The target is a DUF6978 family protein from Veillonellaceae, and the sequence used here may be only one domain of it. The site of interest combines a strand near its C-terminus, the face of a helix and the surrounding loops.

Target sequence: MDEETIDITAILNEEKRFVDDHAEFPSLHEAIKLSGIGQVTQYEYLIDINRKYCQLNRITYHQRVFTNTTIIRFDSDTKPHQNPDGKKIDGTHIHVYRHGFGDSWAYELNDPVLRRIWPGFDFSALTQGDLVNKFYTFASLCNFSNQVMFEVPIDISG

The starting design is a 93-residue minibinder: DDDDDEKLEKILSDLLPSMSKEQIKKLIKVIKKYQASVPKNSILIVTIKNENGKIVILLRFIPPGNAKPDASVVAIVVFDPKTGEVKVTPLSQ

Structures and effects on binding are all computed, reflecting how a structure prediction model judges the interface, and none is measured. Each variant is built on and compared with the incumbent, the best design up to that point.

The first variant combines L44V, V46R and K49V, which together are likely to be detrimental to binding relative to the starting design. All three sit in the binder's first strand. Neither design is placed on the target with any certainty, so there are no contacts to compare. Trading valine for a long, charged arginine is the most drastic change, but its effect cannot be separated from the others. The starting design remains the incumbent.

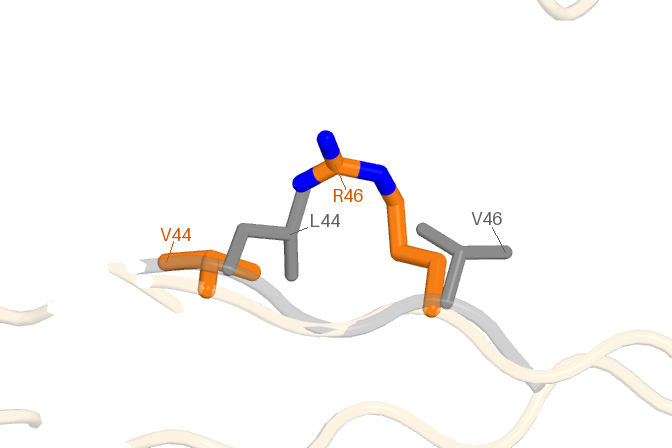
V46R and L44V, with the old binder laid onto the new pose, old side chains in gray and new ones in orange; target residues, blue in the close-ups, are too distant to appear here. The close-ups each come from a single predicted structure, whose polar contacts are dashed; only those that persist from model to model count as bonds in the text.

Where L16G, I31V and Q35E are made together, predicted affinity slips. The substitutions remove a side chain from a binder loop, and trim a hydrophobic residue and add a negative charge in the second helix. The binding mode is unresolved both before and after, so contacts offer no explanation. None of the three is kept.

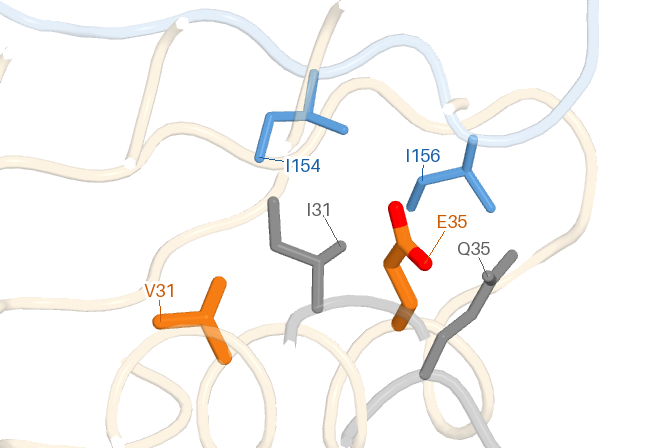
Q35E and I31V, with the target's I154 and I156.

Predicted binding strength for the I55L variant is higher than for the incumbent. With leucine at this position in the second strand, the previously unplaced binder settles into a defined pose, and L55 rests against the target's D130, V132 and N133, where a loop runs into a helix. Leucine is the same size as isoleucine but branches one carbon farther from the backbone, which may let it fit this surface better. I55L is carried forward.

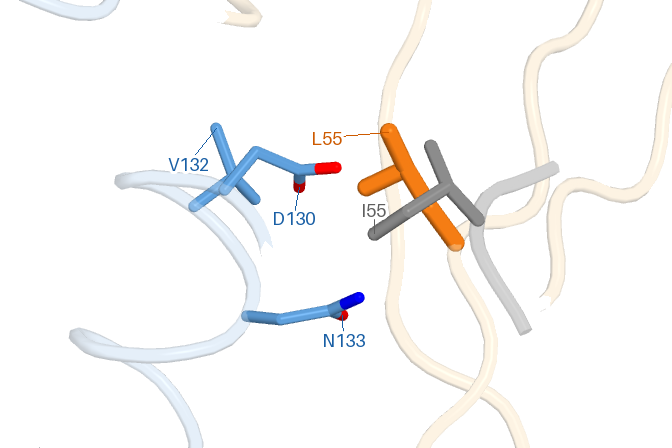
I55L, with the target's D130, V132 and N133.

For L55Y, the predicted consequence is that binding worsens sharply. Leucine's contacts with the target's D130, V132 and N133 give way to a complex the model can no longer place reliably. A rigid aromatic ring with a hydroxyl is probably too bulky for the space that leucine fills. L55 stays.

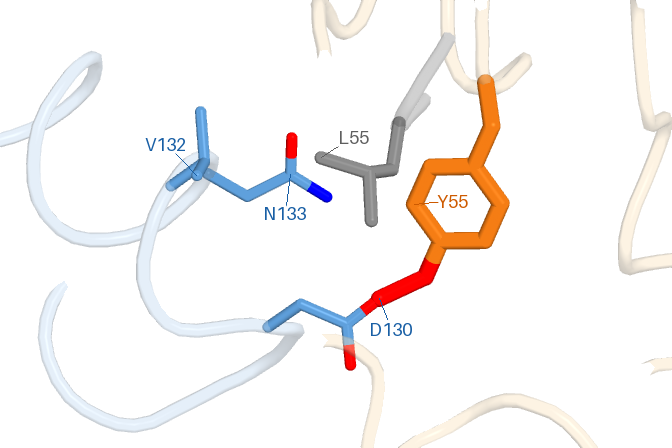
L55Y, with the target's D130, V132 and N133.

N50L is likely to be detrimental to binding relative to the incumbent. In the binder's first strand, N50 hydrogen-bonds to the target's N133, lies against Y136 and makes a backbone hydrogen bond to Q147. With leucine, the pose becomes uncertain. Leucine has a similar shape but no side-chain donor or acceptor, so the result suggests that this spot prefers a polar group. N50 is retained.

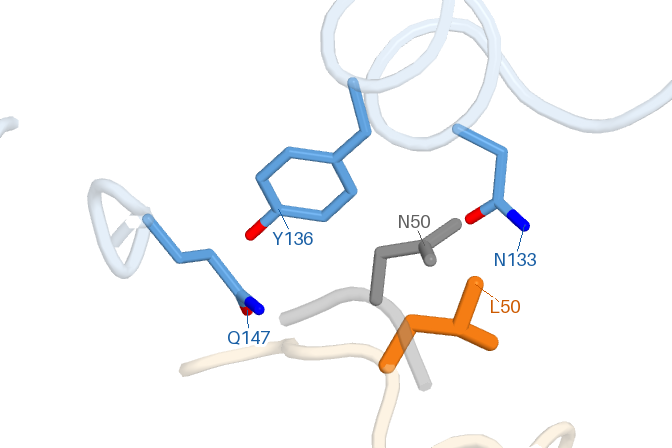
N50L, with the target's N133, Y136 and Q147.

Where D14E, S18H and K49F are introduced together, modelled affinity falls. In the first helix, the binder's D14 makes a backbone hydrogen bond to the target's R51, whereas E14 leans on L56 instead. In the following loop, S18 nestles against the target's G129 and D130 and hydrogen-bonds to D130, including its backbone, while the larger H18 finds no lasting partner. Position 49 contacts the target's M149 as either lysine or phenylalanine. Losing the serine's bonds is a plausible cause, though this variant does not isolate it. The incumbent stands.

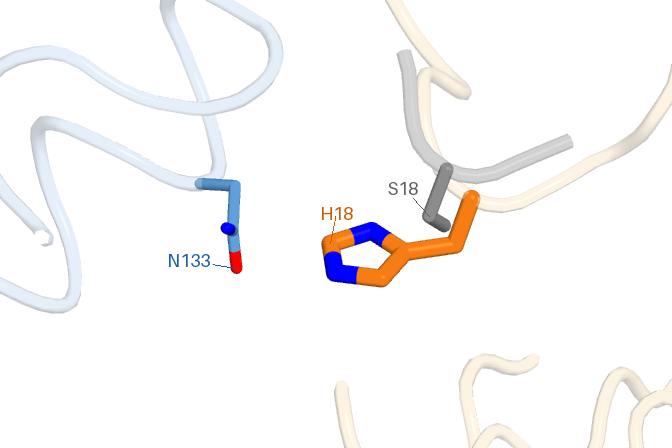
S18H, with the old binder laid onto the new pose and the target's N133 drawn.

Binding for the D14Y variant is predicted to be weaker than for the incumbent. The backbone hydrogen bond from D14 to the target's R51 is no longer seen, as the whole pose loses definition. Tyrosine keeps the same backbone atoms, so the cause is presumably its bulk or the loss of a short, acidic side chain near an arginine. D14 is retained.

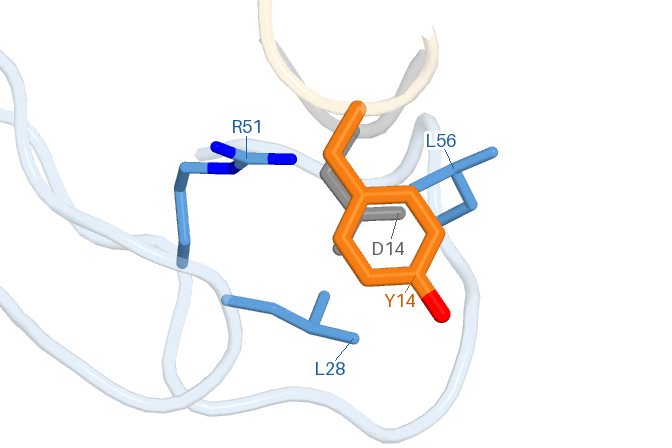
D14Y, with the target's L28, R51 and L56.

For I43H, K54F and P81I together, computed binding worsens greatly. In the incumbent, I43 of the first strand lies against the target's D155, K54 of the second strand grazes N133, and P81, in a loop, brushes G129 and N133. The variant has no dependable pose. These contacts are modest for so large a loss, and changes to the binder's own fold may contribute, but no one substitution can be blamed. All three are dropped.

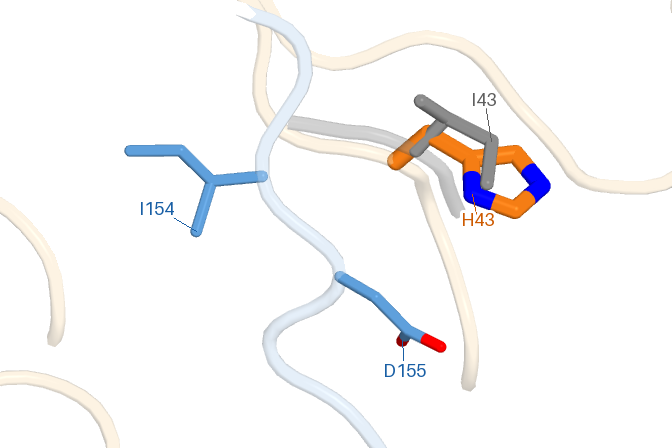
I43H, with the target's I154 and D155.

R60N is likely to weaken binding relative to the incumbent. From the binder's second strand, R60 forms a salt bridge with E151 on the target's strand. Asparagine is neutral and much shorter, and with it the binder's placement becomes unreliable. The simplest inference is that the charge pair helps hold the two proteins in register. R60 stays.

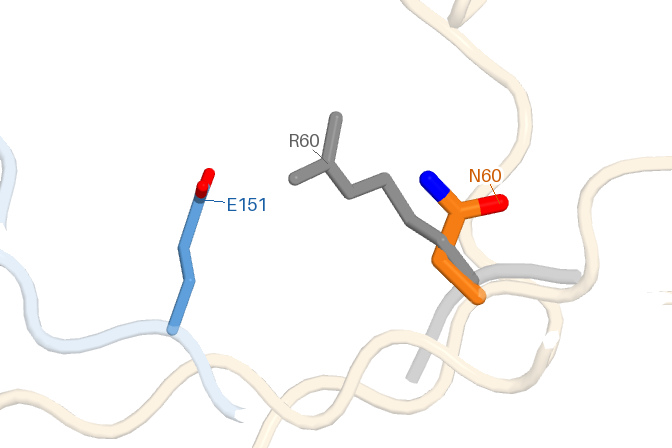
R60N, with the target's E151.

Where L16F, I43Q and K68Y are combined, predicted affinity climbs. Binder loop residue 16 touches the target's D130 as either leucine or phenylalanine. Position 43 gives up its contact with the target's D155 and, as glutamine, only skims P153 and I154. Position 68, in another loop, has no persistent contact in either form. Elsewhere, the binder's L15 loses touch with the target's F25, and N50 loses its hydrogen bond to N133, so that bond alone may not account for the N50L result. The contacts do not explain the gain, and no single substitution can take the credit. All three are carried forward.

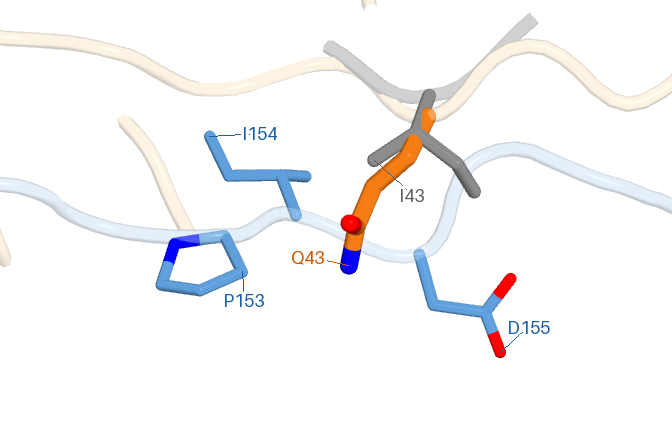
I43Q, with the target's P153, I154 and D155.

Predicted binding strength for the L55R variant is far lower than for the incumbent. L55 sits against the target's V132 and N133, and with arginine the model finds no convincing arrangement. The target's acidic D130 is nearby, but any attraction is apparently outweighed by forcing a long, charged chain against a valine. Together with the tyrosine and isoleucine results, this points to a need for a compact hydrophobic residue of a particular shape. L55 is kept.

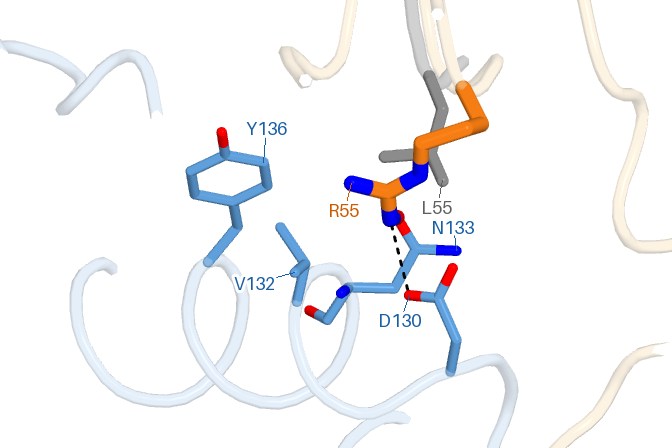
L55R, with the target's D130, V132, N133 and Y136.

For Q23N, the prediction is that binding improves greatly. This residue, in the binder's second helix, makes no sustained contact with the target as either glutamine or asparagine. The changes appear in the preceding loop: S18 trades a hydrogen bond to the target's D130 for one to N57, and the backbone of M19 gains a hydrogen bond to D130. The shorter side chain may alter how the helix begins and so reposition the loop, though that is only an inference. Q23N joins the incumbent.

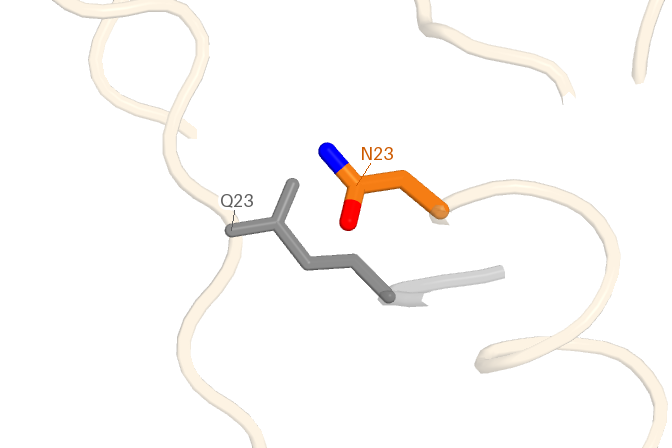
Q23N, with no target residue near enough to be drawn.

I45V is likely to be neutral for binding relative to the incumbent. In the first strand, I45 contacts the target's E151, while the smaller valine contacts P153. The binder's Q43 gains a hydrogen bond to the backbone of the target's I154, and Q35 loses one to the backbone of I156. Both residues at position 45 are branched hydrophobics that suit a strand, and the small shifts seem to cancel. The incumbent keeps I45.

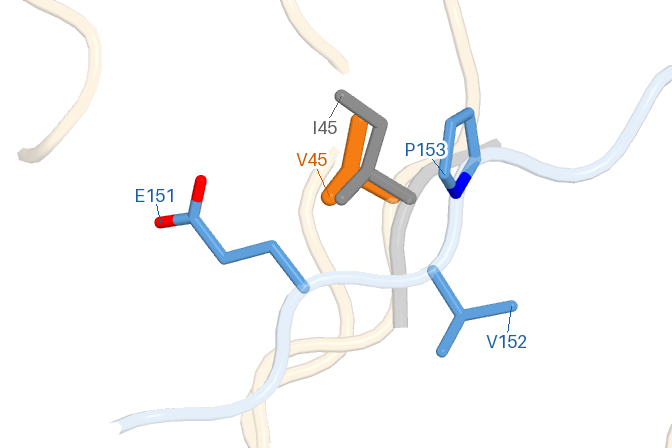
I45V, with the target's E151, V152 and P153.

Where Q43P is made, predicted affinity is preserved. The binder's Q43 makes only glancing contact with the target's P153 and I154, and proline keeps a light touch on I154. Since proline lacks both the side-chain amide and a backbone NH, neither appears to be needed here. With no gain, Q43 stays.

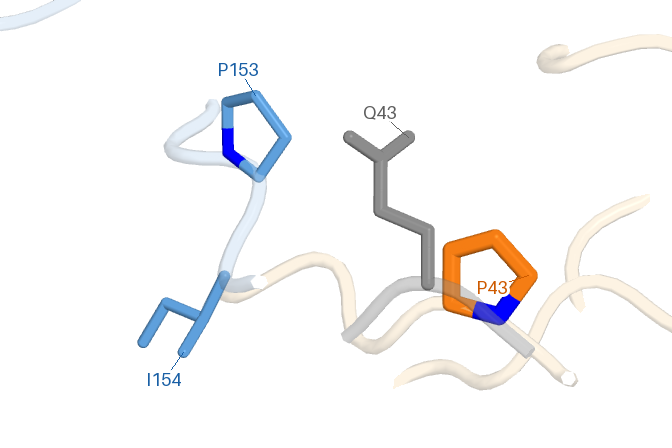
Q43P, with the target's P153 and I154.

Computed binding strength for the K49M variant is level with the incumbent. Lysine and methionine at this first-strand position both lie against the target's M149. The contact probably depends on the nonpolar length of the side chain, with little contribution from the charge. K49 is retained.

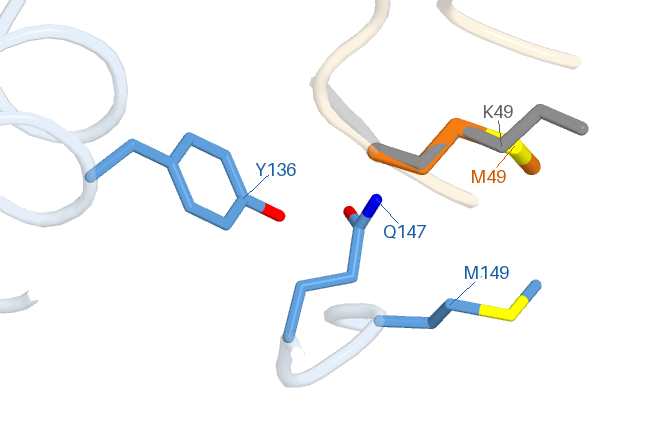
K49M, with the target's Y136, Q147 and M149.

The best design overall carries L16F, Q23N, I43Q, I55L and K68Y. It is predicted to bind far better than the starting design, and its modelled interface is confident.

Final sequence: DDDDDEKLEKILSDLFPSMSKENIKKLIKVIKKYQASVPKNSQLIVTIKNENGKLVILLRFIPPGNAYPDASVVAIVVFDPKTGEVKVTPLSQ

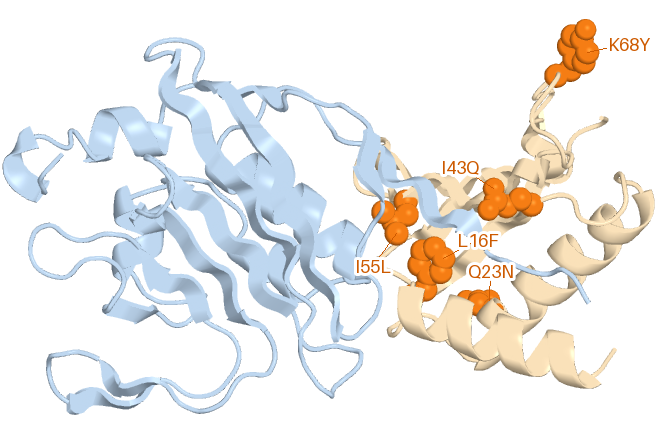
The whole final complex, with the target in pale blue, the binder in pale orange and the side chains that differ from the start as orange spheres.

The predictions favor a binder that pairs a strand with the target's C-terminal strand. In the final model, the backbones of binder L44, V46 and I48 hydrogen-bond to those of target I154, V152 and F150, respectively. Hydrophobic side chains surround this pairing: binder I11, L44 and V46 cover the target's I154, L44 and F61 meet I156, I48 meets V132, and L15 touches F25 and V152. A long, positive side chain at binder position 60 is favored opposite the target's E151.

Against the target's helix, the predictions favor leucine at binder position 55, contacting V132, N133 and Y136, and a polar asparagine at 50, beside Y136. The target's loops appear to suit small polar residues, with binder D14 forming a salt bridge to R51, S18 bonding to N57, and the backbones of S18 and M19 engaging D130. Asparagine is preferred to glutamine at binder position 23, although it lies outside the interface.

Binder positions 43, 45 and 49 are more forgiving, accepting proline, valine and methionine, respectively, without predicted gain or loss. The predictions argue against tyrosine, arginine or isoleucine at 55, leucine at 50, tyrosine at 14 and asparagine at 60, and, less certainly because it was never tested alone, histidine at 18.